A methionine on one helix of the target sits in the middle of this binding site, with charged and polar residues around it. The target is a UrcA family protein from Rhizobiales bacterium UBA3134, possibly just one domain of it, and the binder is a nanobody. All structures here are predicted, and every change in binding comes from a computational model's assessment of them, not from measurement.

Target sequence: MLVMCLPSVALADREKADMCAVSLQADAKRIYEEVVPSVAASTNIKRIARRQAKLLARAGKIDSANAVASTLQARTCLRLARPGR

Starting nanobody: QVQLVESGGGLVQAGDSLRLSCAASGRTSEIDSMGWFRQAPGKERERVASINVETGITDYADSVKGRFTISRDNAKRTLYLQMNTLKPEDTAVYYCAALDFGGDMYWGQGTQVTVSS

Co-folded model of the target and the binder:
């Protein structure tokens, strides 16, 4: 059975993820924001999140000492943006 | 189950302020975060503001930063959106939303805000 609006299923997944992300600490939130636009098209959120965290740390936008922890925190919310997980 | 009921919408002129309310009932102790979304005619629904219930940390869409304020009264289980310096571009149906710890999302039926120039 179709939901009333097909784009709203994918939009609802993103909306849940965005609500989850409100409490992320700053570095985790930056990783989330860089990755979330790509989650629907990606088969490997873990790898993309790690790659984006490395790029952000190299650019001085997140603390490299906490990059692994920040990536794991961001992934908890990123998973809600993916249909079916 | 969580029920959300919005109120406070209406027709105002540009530059006016308006305060939206969202009353939450049901299993509200299981709510992780709450927020306001809006949908203008012909556009996708967009997040406006959100708040984590436990920590009070807030987040805003760039288009409303400095003009809108989200807040919550824990005792009354009521979410608010104070909307200042309203613009015609803010015209939309505004929806209250809640995300529970189980990952389920609940929506109100929406309240219309119309800003005339």
């Amino acid at each position: 059975m179709l939901v009333m609006c097909l784009p709203s299923v994918a939009l609802a997944d993103r909306e849940k993820a965005d609500m989850c992300a409100v409490s992320l600490q700053a570095d985790a939130k930056r990783i989330y924001e860089e990755v979330v636009p790509s989650v629907a098209a990606s088969t490997n959120i873990k790898r993309i999140a790690r790659r984006q965290a490395k790029l952000l740390a190299r650019a001085g936008k997140i603390d490299s000492a906490n990059a692994v922890a920040s990536t794991l925190q961001a992934r908890t919310c990123l998973r809600l943006a993916r249909p079916g997980r | 189950q969580v029920q959300l009921v919005e109120s406070g919408g209406g027709l105002v002129q540009a530059g006016d302020s308006l305060r939206l309310s969202c009353a939450a009932s049901g299993r509200t102790s299981e709510i992780d975060s709450m927020g306001w979304f809006r949908q203008a005619p012909g556009k996708e629904r967009e997040r406006v503001a959100s708040i984590n219930v436990e920590t009070g940390i807030t987040d805003y869409a760039d288009s409303v930063k400095g003009r809108f304020t989200i807040s919550r009264d824990n005792a009354k289980r009521t979410l608010y959106l104070q909307m200042n310096t309203l613009k015609p571009e803010d015209t939309a149906v505004y929806y209250c939303a809640a995300l529970d710890f189980g990952g389920d999302m609940y929506w109100g039926q929406g309240t219309q805000v119309t800003v005339s120039s």

Numbering runs sequentially along each chain and follows no antibody scheme. At the start, binder Phe37, Leu99 and Met105 lie against target Met19, while binder Arg45 and Asp59 form salt bridges with target Glu15 and Lys29. Each trial makes replacements in the template, meaning the best design so far, and is compared with it.

## Trial 1: positions 59 and 99

What does p.Asp59Glu + p.Leu99Ile do, given that Asp59 in CDR2 pairs with target Lys29 and Leu99 in CDR3 rests on target Lys16, Met19 and Cys20?

The variant is predicted to bind much more weakly, and the template stays. No reliable binding arrangement emerges. Both replacements keep the chemistry but alter the shape, so either a longer acid or a branch nearer the backbone may spoil the fit.

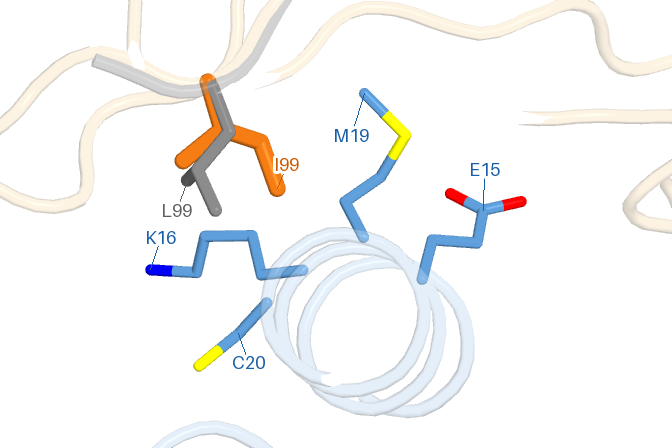
p.Leu99Ile overlaid on the template's pose by target Glu15, Lys16, Met19 and Cys20, with the old side chain gray, the new one orange and target residues blue. The close-ups each come from a single predicted structure, whose polar contacts are dashed; the text follows the consensus of the predictions, so the two can differ.

## Trial 2: position 97

Ala97 in CDR3 only grazes target Met19, so how does p.Ala97Trp fare?

Predicted affinity decreases sharply, and the replacement is dropped. The model cannot place the nanobody with confidence. A light contact need not mean spare room, and the large indole ring probably crowds the methionine or neighboring binder residues.

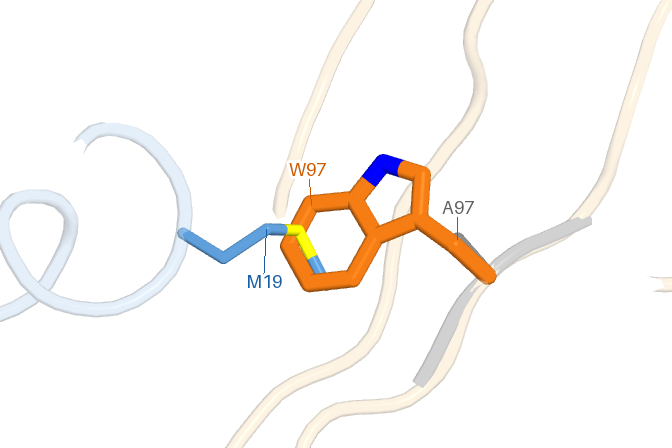
p.Ala97Trp overlaid on the template's pose beside target Met19.

## Trial 3: positions 50 and 59

What follows from p.Ser50Asp + p.Asp59Glu in CDR2, where Ser50 touches target Val22 and Asp59 bridges to target Lys29?

The pair is strongly disfavored by the calculation and is set aside, with no dependable complex to inspect. Aspartate at 50 would bring a negative charge near nonpolar Val22 and acidic Asp18 on the target, a plausible mismatch, though Glu59 may also contribute.

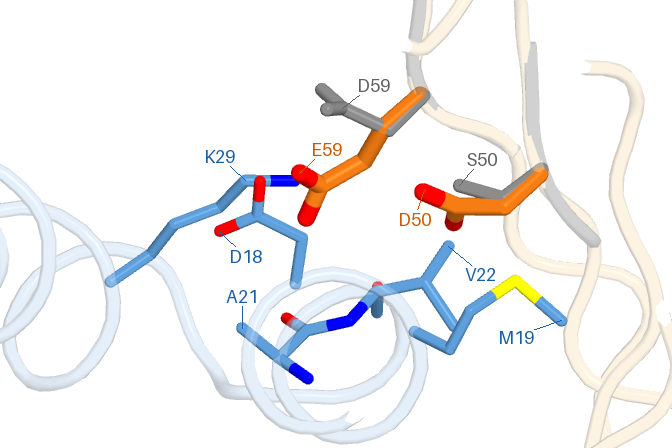
p.Ser50Asp + p.Asp59Glu overlaid on the template's pose near target Asp18, Met19, Ala21, Val22 and Lys29.

## Trial 4: position 35

What happens with p.Gly35Asn, at a CDR1 glycine that just brushes target Met19?

This replacement is predicted to weaken binding greatly, so glycine remains. The binding geometry becomes uncertain. Having no side chain, glycine may leave space that the target's methionine needs.

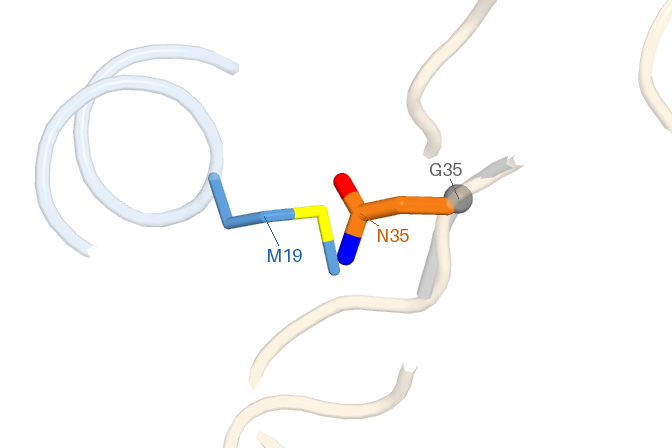
p.Gly35Asn overlaid on the template's pose next to target Met19.

## Trial 5: positions 33 and 105

Ser33 in CDR1 hydrogen-bonds to the backbone of target Met19, and Met105 in CDR3 lies against target Glu15, Lys16 and Met19. What is the effect of p.Ser33Leu + p.Met105Lys?

Predicted affinity falls steeply, and neither is kept. The model offers no trustworthy placement. Leucine lacks serine's hydroxyl, and lysine brings a charge close to the target's Met19 and Lys16, so either could be responsible.

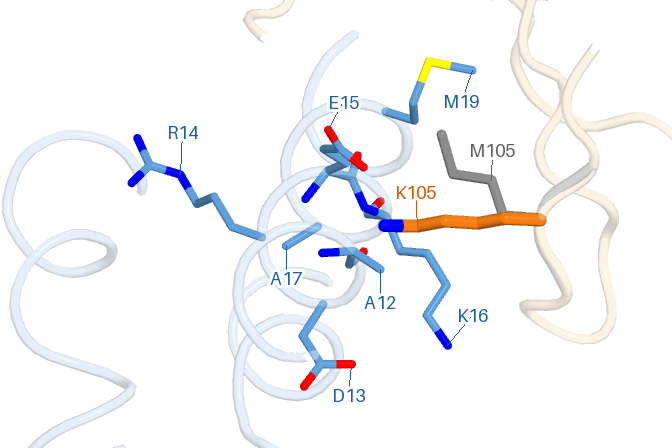
p.Met105Lys overlaid on the template's pose along target residues Ala12 to Ala17 and Met19.

## Trial 6: position 57

How does the design respond to p.Ile57Arg, when Ile57 in CDR2 makes only slight contact with target Val22 and Ser23?

It is predicted to bind more tightly and becomes the template. Arg57 hydrogen-bonds to the backbone of target Ser23, where the helix gives way to a loop. Helix ends often expose carbonyl oxygens, which would suit a long, positively charged hydrogen-bond donor.

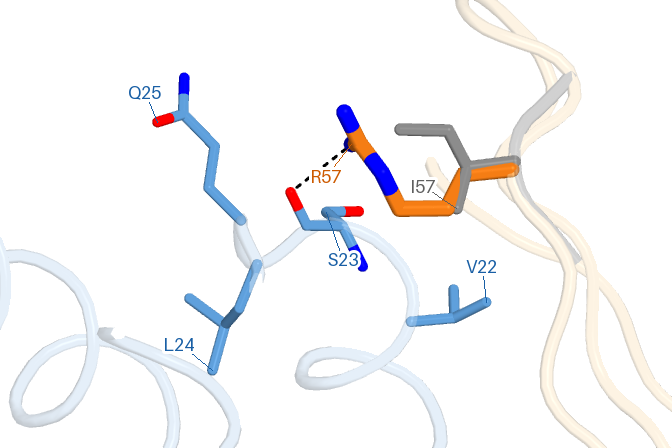
p.Ile57Arg beside target Val22, Ser23, Leu24 and Gln25.

## Trial 7: position 99

What does p.Leu99Val do at the leucine spanning target Lys16, Met19 and Cys20?

The calculation disfavors it heavily, and Leu99 stays. No convincing complex is found. Valine is also hydrophobic, but it is shorter and branches earlier, which suggests that this position depends on leucine's reach and shape.

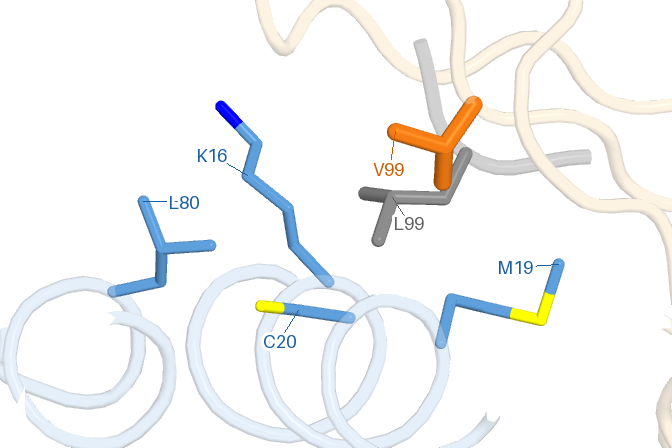
p.Leu99Val with target Lys16, Met19, Cys20 and Leu80.

## Trial 8: positions 35 and 52

Gly35 sits at the edge of target Met19, while Asn52 in CDR2 touches target Ser23 and hydrogen-bonds to it. Where does p.Gly35Ala + p.Asn52Ile lead?

Much weaker binding is predicted, leaving the template as it is. The nanobody's position is unresolved. Isoleucine cannot make asparagine's hydrogen bond, and even a methyl group may crowd position 35, but the two effects cannot be separated.

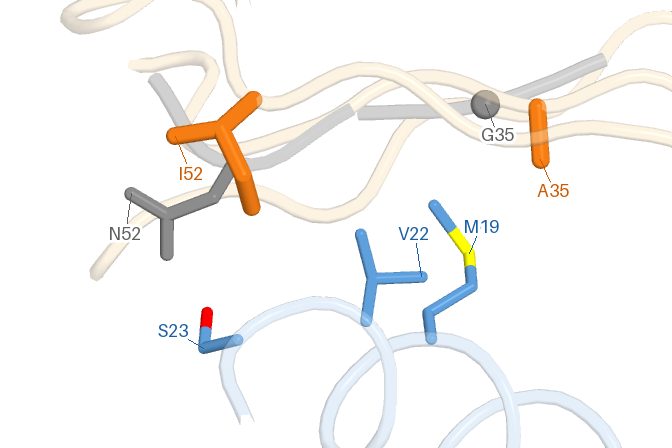
p.Gly35Ala + p.Asn52Ile near target Met19, Val22 and Ser23.

## Trial 9: positions 35 and 99

What comes of p.Gly35Asp + p.Leu99Phe, with Gly35 skimming target Met19 and Leu99 covering it along with target Lys16 and Cys20?

The combination is predicted to weaken binding severely and is discarded. It yields no credible docking arrangement. A partly buried charge and a rigid ring are both possible causes, each adding bulk around the same methionine.

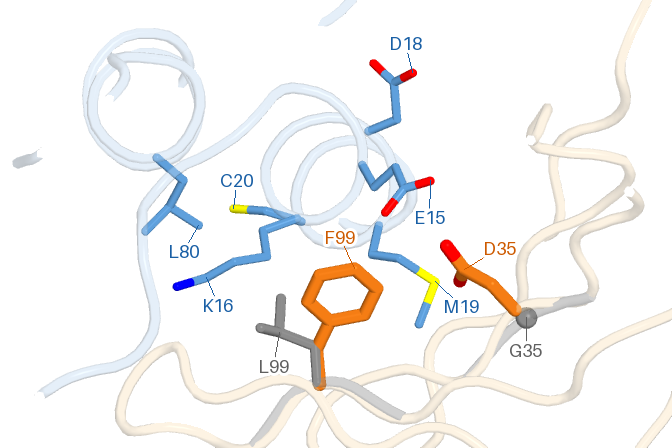
p.Gly35Asp + p.Leu99Phe overlaid on the template's pose by target Glu15, Lys16, Asp18, Met19, Cys20 and Leu80.

## Trial 10: position 103

Gly103 in CDR3 uses its backbone to hydrogen-bond to target Lys16. What changes with p.Gly103Ser?

Predicted affinity increases, and Ser103 joins the template. The backbone bond persists, while elsewhere binder Asp59 comes near the like-charged target Glu33. These contacts do not explain the gain, although serine might steady the loop by being less flexible than glycine.

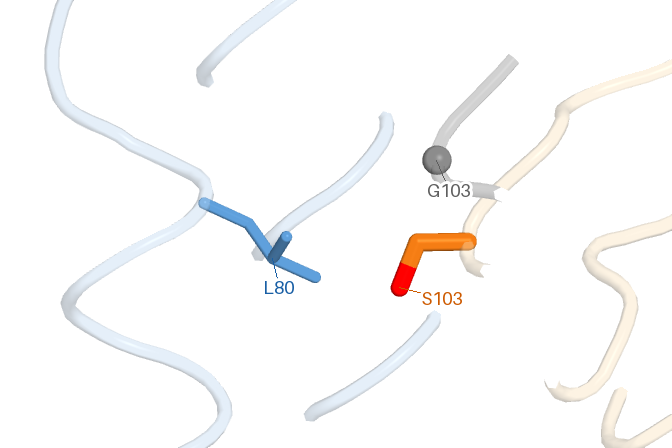
p.Gly103Ser near target Leu80.

## Trial 11: positions 33 and 52

How does p.Ser33Val + p.Asn52Asp compare with the template, whose Ser33 and Asn52 hydrogen-bond to the target's Met19 backbone and Ser23, respectively?

The variant is predicted to bind more weakly and is not carried forward. Asp52 still bonds to Ser23. Val33 leans on target Met19 and Val22 but loses the hydrogen bond, and binder Leu99 slips away from target Lys16. The nonpolar contact may be a poor exchange for that bond, though the new charge at 52 could also matter.

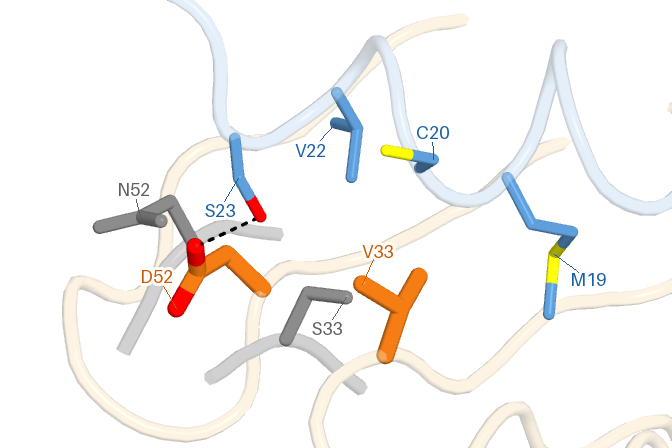
p.Ser33Val + p.Asn52Asp against target Met19, Cys20, Val22 and Ser23.

## Trial 12: positions 50 and 51

Ser50 meets target Val22, which neighboring Ile51 hardly reaches. What results from p.Ser50Leu + p.Ile51Leu?

The calculation favors the pair, and both enter the template. Leu50 extends across target Asp18, Met19 and Val22, while Leu51 remains marginal. Binder framework residue Arg47 gains a salt bridge with target Asp18, though it also approaches the positive target Arg14. Fuller coverage of the helix by Leu50 is a likely explanation, but this trial does not isolate it.

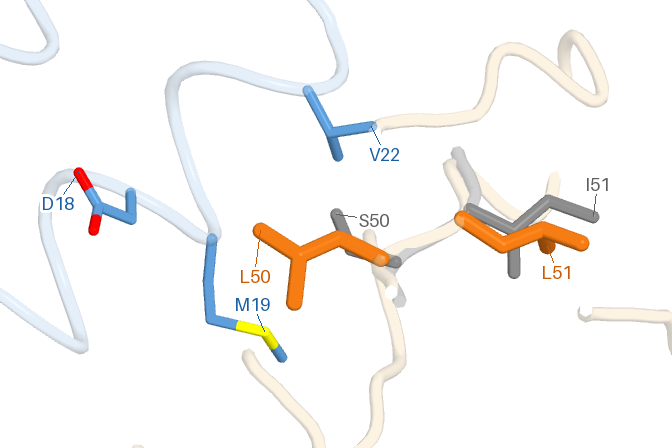
p.Ser50Leu + p.Ile51Leu beside target Asp18, Met19 and Val22.

## Trial 13: positions 50 and 57

What does p.Leu50Lys + p.Arg57Asn do, now that Leu50 covers target Asp18, Met19 and Val22, and Arg57 bonds to the target's Ser23 backbone and touches its Gln25?

Predicted affinity decreases greatly, so the template is unchanged. The model settles on no dependable orientation. Lysine would put a charge on a largely nonpolar patch, and asparagine may be too short to take over from arginine.

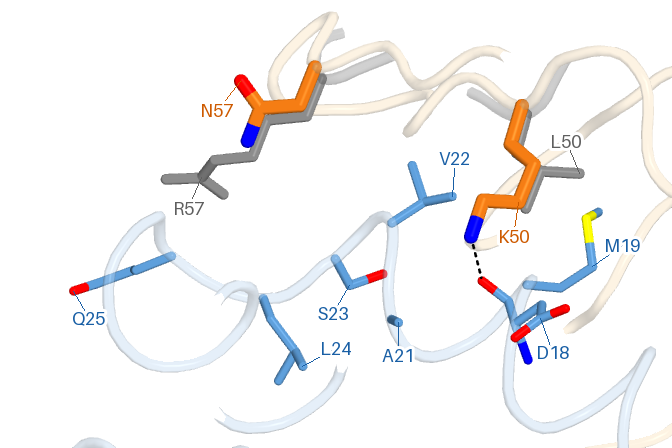
p.Leu50Lys + p.Arg57Asn by target Asp18, Met19 and Ala21 through Gln25.

## Trial 14: positions 50 and 99

Both Leu50 and Leu99 contact target Met19, the first also reaching target Asp18 and Val22, the second target Lys16 and Cys20. How does p.Leu50Ile + p.Leu99Val turn out?

It is predicted to bind far more weakly, and both leucines stay. Ile50 keeps the same partners, but Val99 retains only Met19. Binder Met105 loses that methionine and binder Asn52 sits less closely on target Ser23, although binder Arg57 gains backbone bonds to target Val22 and Leu24. Valine is the likelier cause, since it was disfavored alone in trial 7.

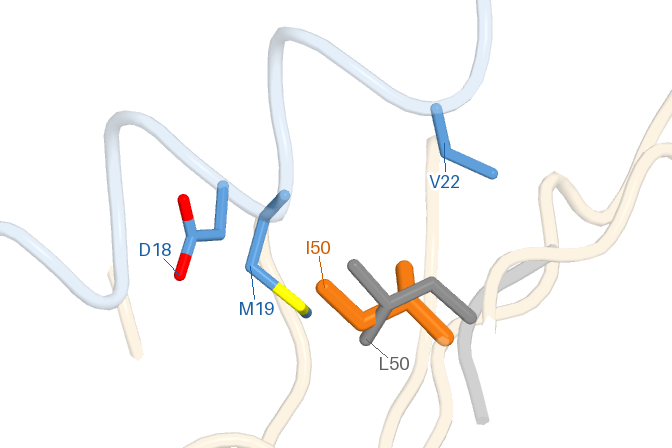
p.Leu50Ile against target Asp18, Met19 and Val22.

## Trial 15: positions 98 and 103

What is the effect of p.Ala98Gly + p.Ser103Gln in CDR3, where Ala98 scarcely meets target Met19 and the Ser103 backbone bonds to target Lys16?

Predicted affinity is essentially unchanged, and the template is retained. Gly98 stays peripheral, while Gln103 keeps the backbone bond and adds contact with target Leu80. Either that contact is worth little, or extra flexibility from glycine offsets it.

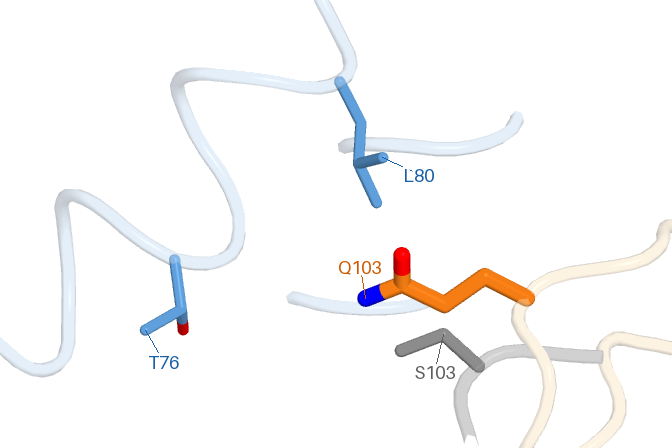
p.Ser103Gln near target Thr76 and Leu80.

## Trial 16: position 99

What happens when p.Leu99Asn alters the side chain lying over target Lys16, Met19 and Cys20?

The replacement is predicted to weaken binding and is not adopted. Asn99 touches only Met19, and binder Asn52 loses its close fit against target Ser23. Asparagine branches like leucine but is smaller and polar, so it probably covers this surface less well. The contacts do not show why it costs less than valine did on an earlier template.

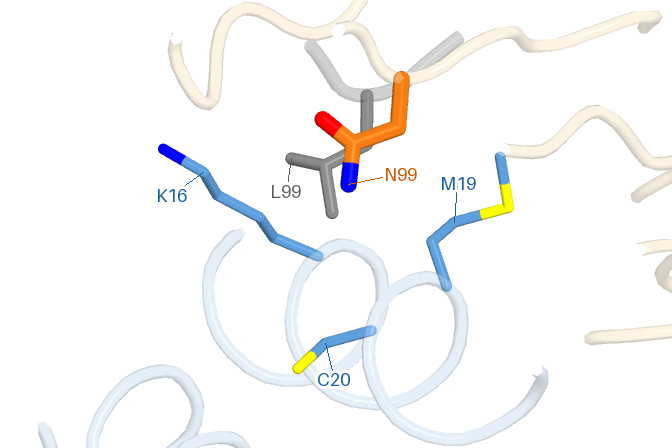
p.Leu99Asn with target Lys16, Met19 and Cys20.

## Trial 17: positions 32 and 103

Asp32 in CDR1 only just reaches target Ser23, and Ser103 holds target Lys16 through its backbone. What does p.Asp32Glu + p.Ser103Arg bring?

This variant is predicted to bind more tightly, making it the new template. Glu32 hydrogen-bonds to Ser23, and Arg103 preserves the backbone bond. Glutamate's extra methylene plausibly closes the gap to the serine, although arginine's share in the gain is unknown.

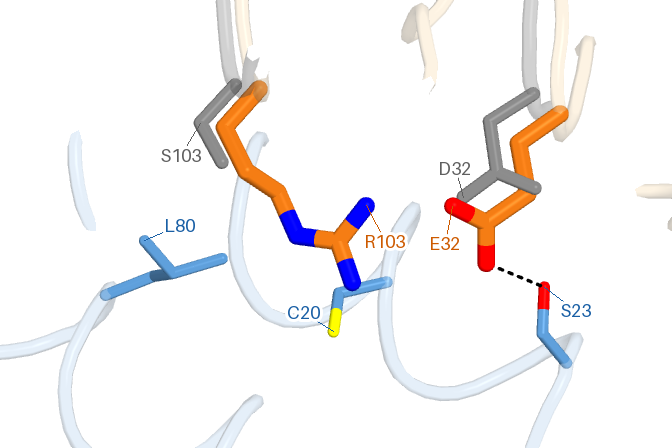
p.Asp32Glu + p.Ser103Arg near target Cys20, Ser23 and Leu80.

## Trial 18: positions 33 and 50

How does p.Ser33His + p.Leu50Ser fare, given Ser33's bond to the target's Met19 backbone and Leu50's contact with target Asp18, Met19 and Val22?

The pair is strongly disfavored by the calculation, and neither replacement is kept. His33 touches target Met19, Cys20 and Val22 and bonds to target Ser23, but the backbone bond is gone, and Ser50 hardly meets the helix. Binder Glu32 loses its bond to Ser23, binder Asn52 its snug contact there, and binder Arg47 its bridge to Asp18. Histidine may displace its neighbors while serine leaves a gap.

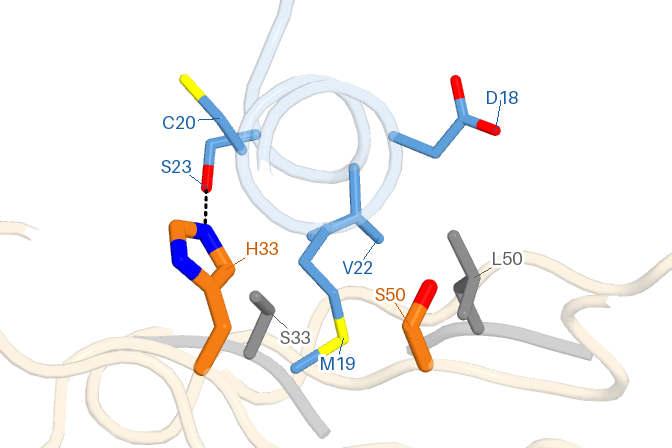
p.Ser33His + p.Leu50Ser among target Asp18, Met19, Cys20, Val22 and Ser23.

## Trial 19: positions 98 and 103

Ala98 lightly contacts target Met19, and the Arg103 backbone bonds to target Lys16. What follows from p.Ala98Ile + p.Arg103Trp?

A large decrease in affinity is predicted, so the template stands. Ile98 still only grazes Met19. Trp103 keeps the backbone bond and touches target Leu80, and binder Arg57 regains a bond to the target's Ser23 backbone. These contacts do not account for the loss, though added bulk at either position might strain CDR3.

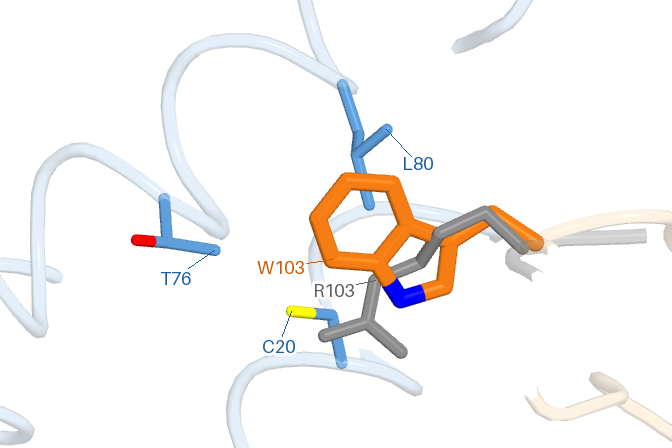
p.Arg103Trp beside target Cys20, Thr76 and Leu80.

## The resulting design

The best design overall comes from trial 17 and carries p.Asp32Glu + p.Ser50Leu + p.Ile51Leu + p.Ile57Arg + p.Gly103Arg. It is predicted to bind much more tightly than the starting nanobody, and its interface is modelled with confidence.

Final nanobody: QVQLVESGGGLVQAGDSLRLSCAASGRTSEIESMGWFRQAPGKERERVALLNVETGRTDYADSVKGRFTISRDNAKRTLYLQMNTLKPEDTAVYYCAALDFGRDMYWGQGTQVTVSS

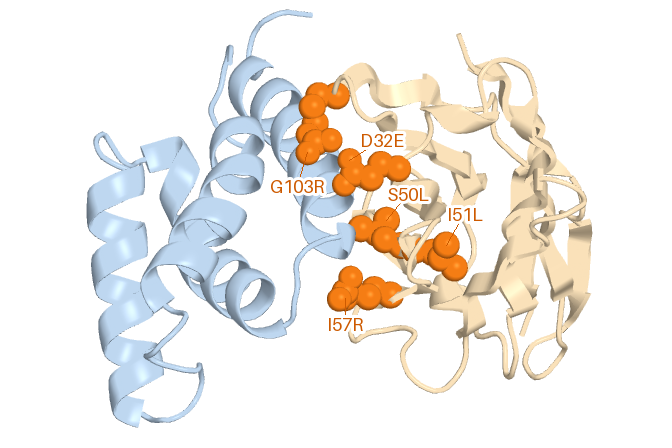
The whole final complex, with the target pale blue, the binder pale orange and side chains that differ from the start shown as orange spheres.

## What this target wants from a binder

The predictions favor a close nonpolar fit around target Met19, supplied by binder Phe37, Leu50, Leu99 and Met105. Leucine at 99 has the clearest support, since both valine and asparagine are disfavored as lone replacements. Nearby, the predictions favor keeping Gly35 and Ala97 small and retaining Ser33 for its hydrogen bond to the target backbone.

Around this center, the favored side chains are polar and long enough to reach a partner. Binder Glu32 and Asn52 bond to target Ser23, and Arg57 reaches the adjoining loop, where it ends up against target Gln25. Binder Arg45, Arg47 and Asp59 pair with target Glu15, Asp18 and Lys29, respectively, and binder Trp107 also rests on Glu15. Position 103 bonds to target Lys16 through its backbone, with serine favored over glycine and arginine present in the best design.

The predictions argue against added bulk at 35 or 97 and against shorter side chains at 99. Less directly, because these replacements came in pairs, they discourage a charge at 50 or 105, a larger residue at 33, glutamate at 59, and bulky hydrophobic residues at 98 and 103 together.